The target was a response regulator receiver protein from Parvarchaeum.

Target sequence: MRNTDITAEPGKEFVFRLKDGKEVGRAGTLNGFESLIRTLPSDSLEFHNNGKHFSAWLRYLKQDKIANAFDRIDSKGELLRKDLLNAIKLNKL

Starting nanobody (VHH), numbered sequentially rather than by an antibody scheme: QVQLQESGGGTVQPGGSLKLSCSAAPERISSFGAMGWFRQAPGQEREFVAGIFFFPEIIYYADSVKGRFTISRDNAMNAVYLQMNSVKAEDTAVYYCAAKRSRRGGLRPEDFDYWGQGTQVTVSS

Structure prediction before any mutation:
Amino acid sequence: MRNTDITAEPGKEFVFRLKDGKEVGRAGTLNGFESLIRTLPSDSLEFHNNGKHFSAWLRYLKQDKIANAFDRIDSKGELLRKDLLNAIKLNKL
Amino acid sequence: QVQLQESGGGTVQPGGSLKLSCSAAPERISSFGAMGWFRQAPGQEREFVAGIFFFPEIIYYADSVKGRFTISRDNAMNAVYLQMNSVKAEDTAVYYCAAKRSRRGGLRPEDFDYWGQGTQVTVSS
């Protein structure tokens, strides 16, 4: 695959939220998604990982390997951030 | 011409249950970013009760209803529901169904584009 950023259709971006629904970021591309995972509050990452929201969106993008890796991650806090970023890095095409 | 129609309102005893329905037409509910339930008691502002984002599916509840109310959807019936259990006097209100195009933003009333006319729920002691 070429080194082109995988891009969601307009209106299909991932919207990062806190558990109270507040939007804290959004990503329309896989690289943007990775960048926000690096910087957003770990509470947002925990909320979305616990709900399998990340893996559902990744499968929409046809990123099944990353999504399957995310499904196996159950860590918390800053370890969760590291595990998610590693899963992206190791399974990115 | 999106239309949202609530049904299922009525009178219920404290501790009882009631199920509200919201049907949408002519669009499929999957074409919206989110739908939700709001309520308004006399002399109060409209407040959020429960909401559902459809892609990916994310469900939210107001703290006052967590553990008692459940939002769900039925794509075949093109509807969302609010199951109200263990109702209290403070749940007495007009309940409104709402929908929004965008998955962006939150679940505040100003975030929603379409509203039903409301259905009265009265919890009588």
């Amino acid at each position: 695959m070429r080194n082109t950023d995988i891009t969601a259709e307009p209106g299909k971006e991932f919207v990062f939220r806190l558990k109270d629904g507040k939007e804290v970021g959004r990503a329309g591309t896989l690289n943007g998604f990775e960048s926000l995972i690096r910087t957003l509050p770990s509470d947002s990452l925990e909320f979305h990982n616990n709900g399998k929201h990340f893996s559902a969106w990744l499968r929409y993008l046809k990123q099944d390997k990353i999504a399957n890796a995310f499904d196996r991650i159950d860590s918390k806090g800053e370890l969760l951030r590291k595990d998610l970023l590693n899963a992206i890095k190791l399974n990115k095409l | 011409q999106v239309q949202l129609q609530e049904s299922g309102g009525g009178t219920v005893q404290p501790g009882g249950s009631l199920k509200l329905s919201c049907s949408a037409a002519p669009e499929r509910i999957s074409s919206f970013g989110a739908m939700g339930w709001f309520r308004q008691a006399p002399g109060q502002e409209r407040e959020f009760v429960a909401g559902i984002f459809f892609f990916p599916e994310i469900i939210y509840y107001a703290d006052s209803v967590k553990g008692r109310f459940t939002i769900s959807r039925d794509n075949a019936m093109n509807a969302v529901y609010l199951q109200m259990n263990s109702v209290k006097a403070e749940d007495t209100a007009v309940y409104y169904c709402a929908a929004k195009r965008s998955r962006r933003g939150g679940l505040r009333p100003e975030d929603f584009d379409y509203w039903g006319q409301g259905t009265q729920v009265t919890v009588s002691s």

All structures and binding outcomes here were predicted by a model, and none was measured in an experiment.

Round 1 tested p.Phe55Ile in the binder's CDR2, and predicted binding was weaker. Phe55 had rested against target Lys12 and Tyr60, whereas the isoleucine variant could not be placed on the target with confidence. A flat ring probably covered the lysine's aliphatic stem and the neighbouring aromatic surface better than a smaller, branched side chain could. The starting design remained the baseline.

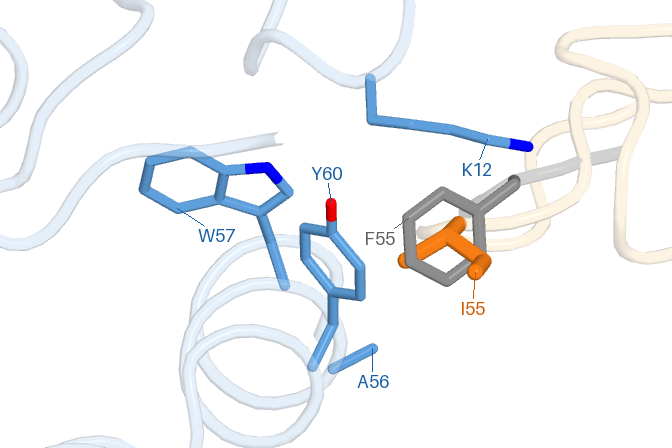
The p.Phe55Ile mutation near target Lys12, Trp57 and Tyr60, with the old side chain in gray, the new one in orange and target residues in blue. Here and below, any dashes link polar atoms that lie close in one sampled model; the discussion ignores those that don't recur across predictions.

Round 2 combined p.Glu57Gly in CDR2 with p.Arg103Thr in CDR3, a pair expected to enhance affinity. Binder position 57 only grazed target His53 before and after. Arg103 had lain against target Lys12 and hydrogen-bonded to the backbone of Gly11. Thr103 exchanged those contacts for a hydrogen bond to target Arg26, keeping the main-chain bond to Arg17, while binder Gly105 lost its bond to target Glu23. A short, neutral side chain may have suited these basic surroundings better, although neither mutation was tested alone. Both entered the baseline.

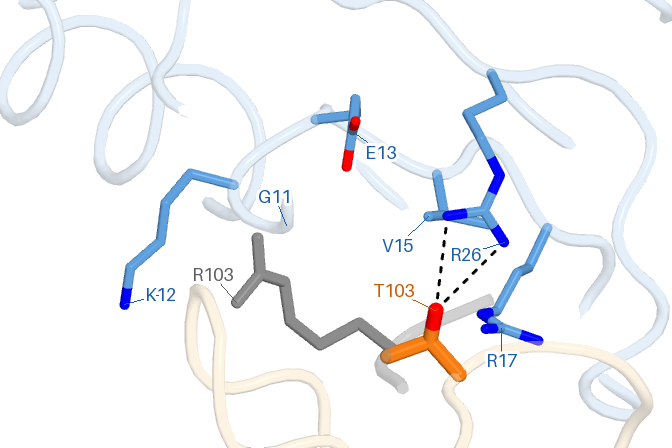
The p.Arg103Thr mutation among target Gly11, Lys12, Arg17 and Arg26.

In round 3, p.Arg101Lys, p.Thr103Ser and p.Gly106Asp in CDR3 made predicted binding much weaker. In the baseline, binder Arg101 had no consistent partner, Thr103 bonded to target Arg17 and Arg26, and Gly106 skimmed target Arg17 and Gly21. The variant gave no reliable complex to compare. Losing threonine's methyl group might have loosened the loop, or the aspartate might have been unwelcome near target Glu23. None of the three was kept.

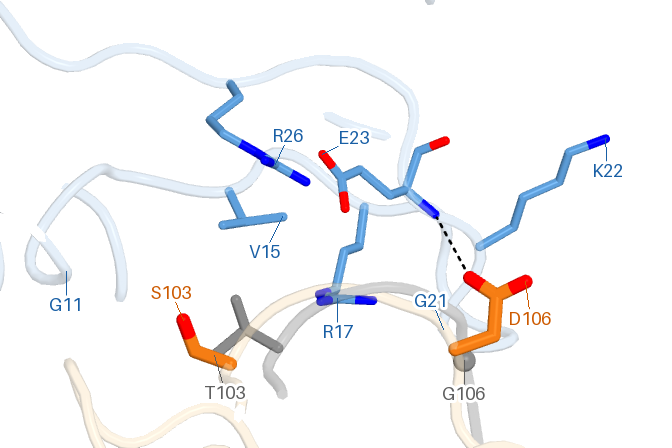
The p.Thr103Ser and p.Gly106Asp mutations with target Arg17, Gly21, Glu23 and Arg26.

Round 4 made the single mutation p.Gly106Ser, which was expected to reduce affinity. Serine extended glycine's faint contacts with target Arg17 and Gly21 to Asp20 and Lys22, and binder Pro56 settled against target Ala56. Those additions did not explain the decline, and the baseline kept its glycine.

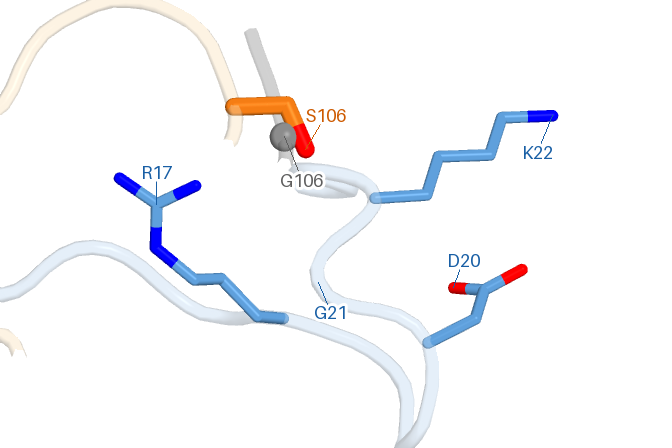
The p.Gly106Ser mutation beside target Arg17, Asp20, Gly21 and Lys22.

Round 5 introduced p.Pro56Met, p.Tyr60Asp and p.Gly106Gln, and predicted binding was far weaker. Binder Pro56 had leaned on target Trp57, while Gly106 was peripheral. The binder's Tyr60, in CDR2, had occupied a broad site formed by target Arg17, Lys19, Asp20, Gly21 and Phe47. No dependable binding mode emerged for the variant. Replacing that ring with a small carboxylate near target Asp20 and Phe47 was a plausible cause, though the other mutations could have contributed. The baseline stood.

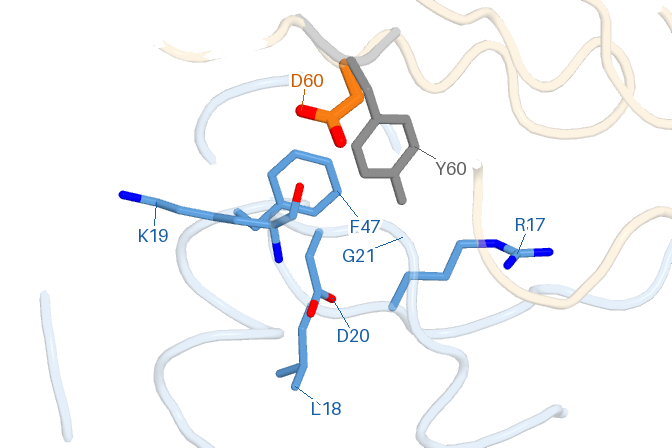
The p.Tyr60Asp mutation, laid onto the earlier design's pose, with target Arg17 through Gly21 and Phe47.

The three prolines of round 6, p.Gly57Pro, p.Ile58Pro and p.Gly106Pro, were expected to reduce affinity sharply. Both binder glycines had made only glancing contacts, but Ile58 had sat against target Phe47 and His53. The model could not settle on a placement for the variant. Proline restricts the backbone and removes its amide hydrogen, so distortion of either loop was a reasonable inference. All three were discarded.

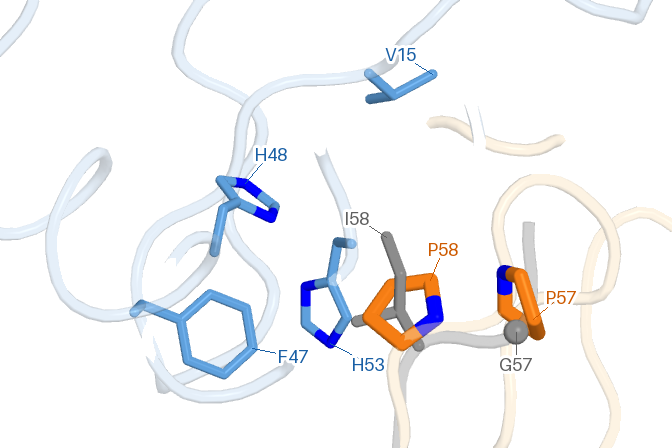
The p.Ile58Pro and p.Gly57Pro mutations near target Val15, Phe47, His48 and His53.

Round 7 changed one binder residue, p.Tyr60Phe, and predicted binding was much stronger. The ring retained the same target partners, Arg17, Lys19, Asp20, Gly21 and Phe47, and binder Thr103 gained a backbone hydrogen bond to target Arg26. The tyrosine had bonded to the backbone of target Leu18 in the starting design, but that bond was no longer evident in the baseline. Removing the hydroxyl may therefore have spared the cost of burying a poorly satisfied polar group while preserving the aromatic packing. Phe60 joined Gly57 and Thr103 in the baseline.

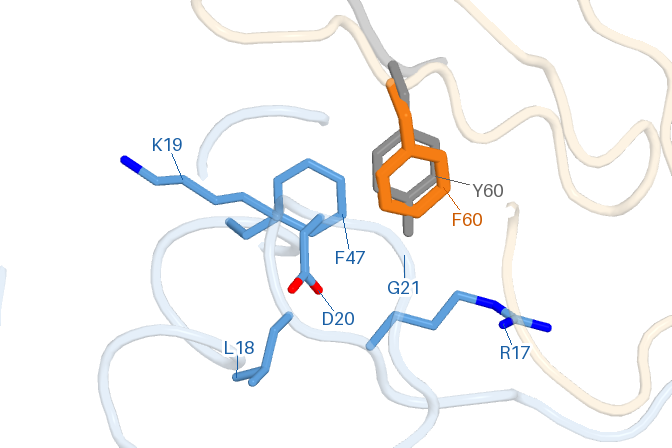
The p.Tyr60Phe mutation with target Arg17 through Gly21 and Phe47.

Round 8 paired p.Lys100Arg with p.Gly106Ser, leaving predicted binding essentially unchanged. Neither residue at binder position 100 engaged the target consistently, and Ser106 brushed target Arg17, Asp20, Gly21 and Lys22. Target Arg26 lost both its backbone bond from binder Thr103 and its packing with binder Arg104, which suggested that those contacts were dispensable in this setting. The pair was not adopted.

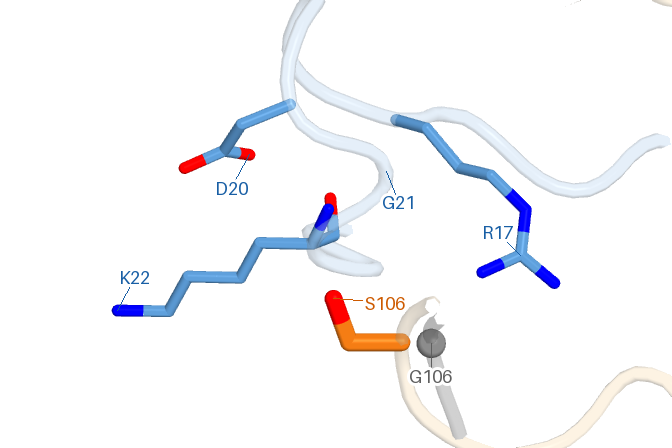
The p.Gly106Ser mutation near target Arg17 and Asp20 through Lys22.

With p.Pro56Gly and p.Ile58Tyr in round 9, predicted binding became far weaker. Binder Pro56 had been in light contact with target Phe14, His53, Ala56 and Trp57, and Ile58 had nestled against target Phe47 and His53. The new complex was too uncertain to interpret. Glycine could have made CDR2 too flexible, or tyrosine could have been too large for the isoleucine's site. The baseline retained both original residues.

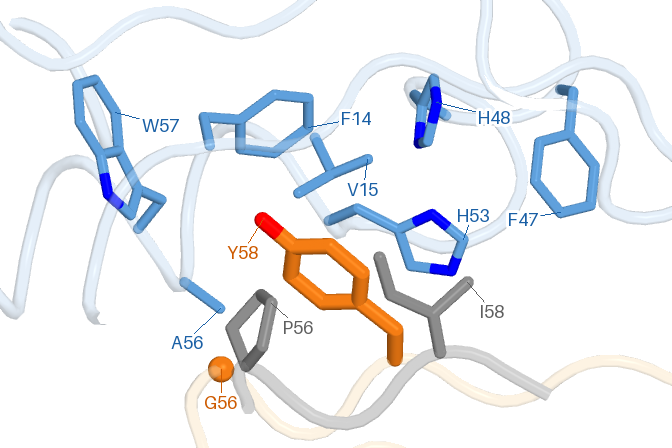
The p.Ile58Tyr and p.Pro56Gly mutations among target Phe14, Phe47, His53, Ala56 and Trp57.

Round 10 applied p.Gly106Ser alone to the baseline containing Phe60, and it was expected to reduce affinity. Where glycine had merely skirted target Arg17 and Gly21, serine now hydrogen-bonded to the backbones of target Gly21 and Lys22. The contacts thus gave no explanation for the loss, although surface hydrogen bonds often bring little because they replace bonds to water. The baseline did not change.

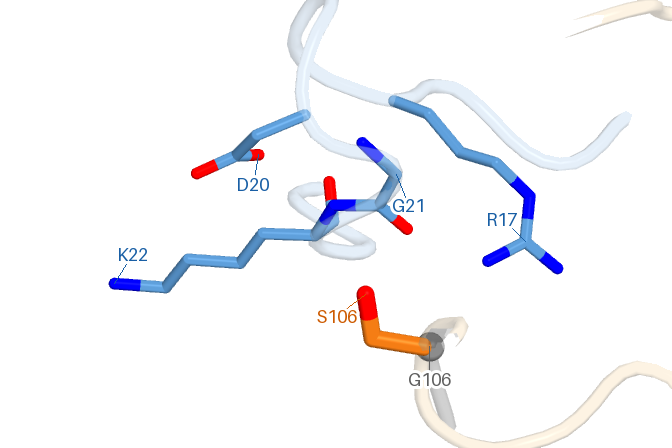
The p.Gly106Ser mutation alongside target Arg17, Asp20, Gly21 and Lys22.

Round 11 brought together p.Ile58Pro, p.Arg101Lys and p.Arg104Ser, and predicted binding was much weaker. Pro58 still met target Phe47 and His53, binder Pro56 gained packing against target Phe14 and His53, and binder position 101 remained without a regular partner. Arg104 had lain against target Arg26 despite their shared positive charge, and Ser104 hydrogen-bonded to it instead. These seemingly benign changes did not account for so large a drop. Backbone strain from proline or loss of the long arginine side chain might have mattered. The set was dropped.

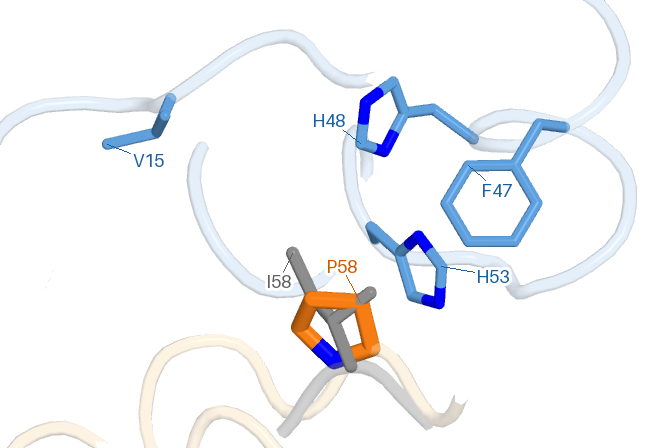
The p.Ile58Pro mutation with target Val15, Phe47, His48 and His53.

In round 12, p.Phe53Leu, p.Arg104Gln and p.Gly105Tyr were expected to reduce affinity greatly. Target Arg17 had been held by both the ring of binder Phe53 and a backbone hydrogen bond from binder Gly105, while Arg104 had flanked target Arg26. No trustworthy arrangement was found for the variant. Shrinking one partner of Arg17 and adding bulk to another may have disrupted that site, but the effects were not separated. The baseline was retained.

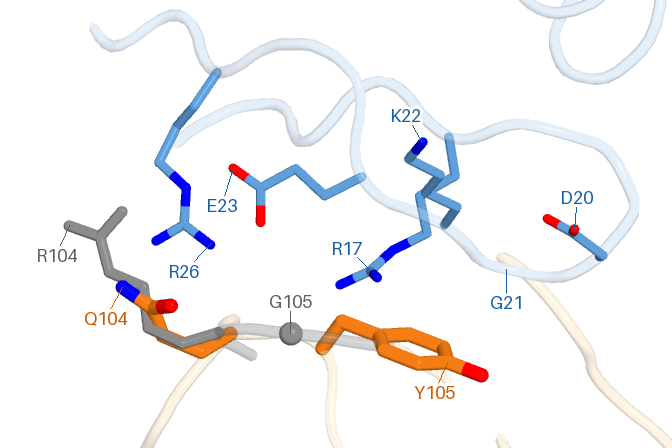
The p.Gly105Tyr and p.Arg104Gln mutations near target Arg17, Gly21, Glu23 and Arg26.

Round 13 combined the reversion p.Phe60Tyr with p.Arg104Ser, giving far weaker predicted binding. Tyrosine covered the same target residues as phenylalanine. Ser104 replaced arginine's packing against target Arg26 with a hydrogen bond, and binder Thr103 lost its backbone bond to that residue. The result agreed with the preference for phenylalanine in round 7, so it could not establish a separate cost for Ser104. Neither mutation was carried forward.

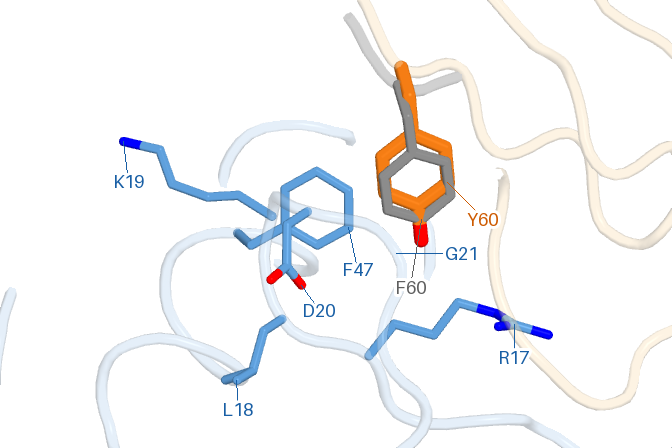
The p.Phe60Tyr mutation beside target Arg17 through Gly21 and Phe47.

Round 14 tested p.Gly33Ala in CDR1 with p.Gly106Ser and p.Glu110Ser in CDR3, and predicted binding was stronger. Binder positions 33 and 110 had no persistent target contact before or after. Ser106 replaced glycine's marginal contacts with hydrogen bonds to the backbones of target Gly21 and Lys22. Because the same bonds had accompanied a loss in round 10, the gain probably depended on Ala33, Ser110 or their interplay with Ser106, perhaps through loop shape or overall charge. All three became part of the baseline.

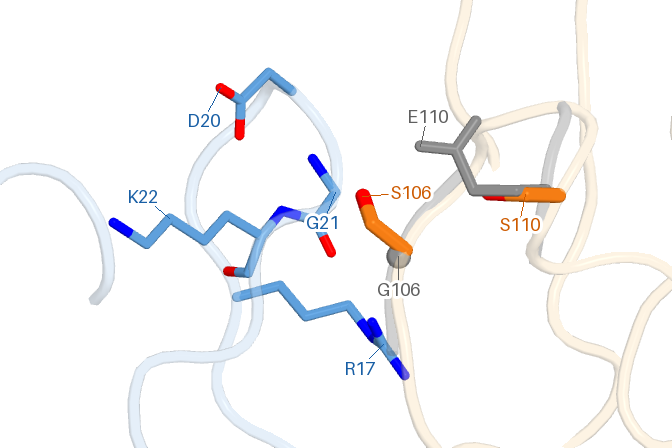
The p.Gly106Ser and p.Glu110Ser mutations, shown with target Arg17, Asp20, Gly21 and Lys22.

The mutations of round 15, p.Phe55Met and p.Phe60Trp, were expected to reduce affinity substantially. Met55 kept phenylalanine's contacts with target Lys12, Trp57 and Tyr60, and binder Pro56 gained packing against target Phe14 and His53. Trp60 still lay against target Arg17, Gly21 and Phe47, but traded packing with Lys19 and Asp20 for a hydrogen bond to the Lys19 backbone. The larger indole may have fitted less well, and methionine, like isoleucine earlier, may have been a poor substitute for a ring. The baseline kept both phenylalanines.

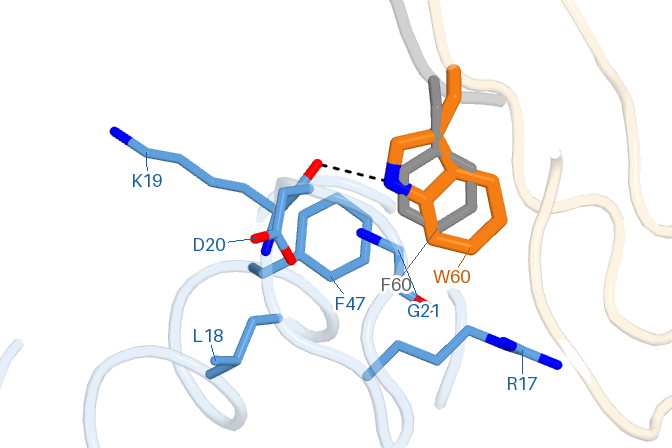
The p.Phe60Trp mutation among target Arg17 through Gly21 and Phe47.

Round 16 introduced p.Ile59Val and p.Arg104Lys, and predicted binding stayed about level. Either residue at binder position 59 only grazed target Phe47. Lys104 touched target Arg26 more lightly than arginine had, again suggesting that close packing there was not essential. The baseline was left as it stood.

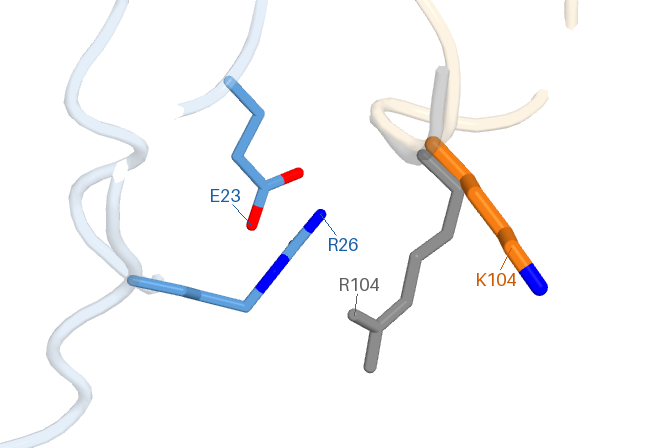
The p.Arg104Lys mutation near target Glu23 and Arg26.

The best design came from round 14 and carried p.Gly33Ala, p.Glu57Gly, p.Tyr60Phe, p.Arg103Thr, p.Gly106Ser and p.Glu110Ser. Its predicted binding was much stronger than that of the starting nanobody, and its interface was modelled with confidence.

Best design: QVQLQESGGGTVQPGGSLKLSCSAAPERISSFAAMGWFRQAPGQEREFVAGIFFFPGIIFYADSVKGRFTISRDNAMNAVYLQMNSVKAEDTAVYYCAAKRSTRGSLRPSDFDYWGQGTQVTVSS

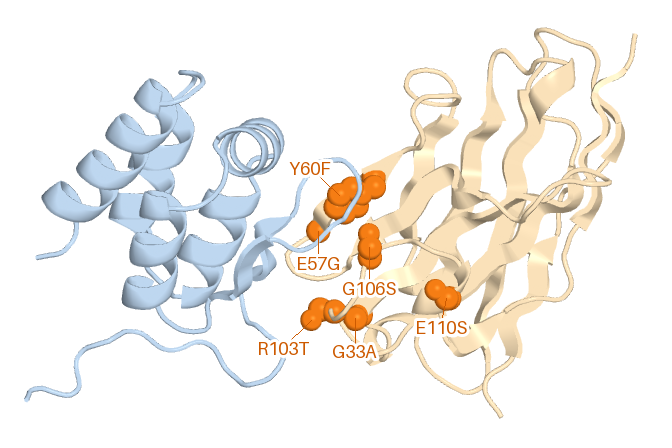
The whole final complex, with the target in pale blue, the binder in pale orange and side chains that differ from the start as orange spheres.

Overall, the predictions favored a hydrophobic CDR2 working with a hydrogen-bonding CDR3. The clearest preference was for phenylalanine at binder position 60, against target Phe47 and the stretch from Arg17 to Gly21. Phenylalanine was also preferred at binder position 55, facing target Lys12, Trp57 and Tyr60. Binder Phe53 on target Arg17, Pro56 on target Ala56, and Ile58 on target Phe47 and His53 completed that surface, although these were only ever mutated in combinations.

In CDR3, the favored arrangement had a small, polar Thr103 bonding to target Arg17 and Arg26, and Gly105 offering its backbone to target Arg17. Binder position 104 accepted arginine or lysine, and no variant that removed its charge improved, despite the nearby target Arg26. Binder Ser106 was favored only in company with Ala33 and Ser110. The predictions argued against tyrosine at binder position 60 and, less directly, against aspartate or tryptophan there, new loop prolines, and added bulk at positions 58 and 105. They favored preserving well-fitted aromatic rings over simply adding hydrogen bonds.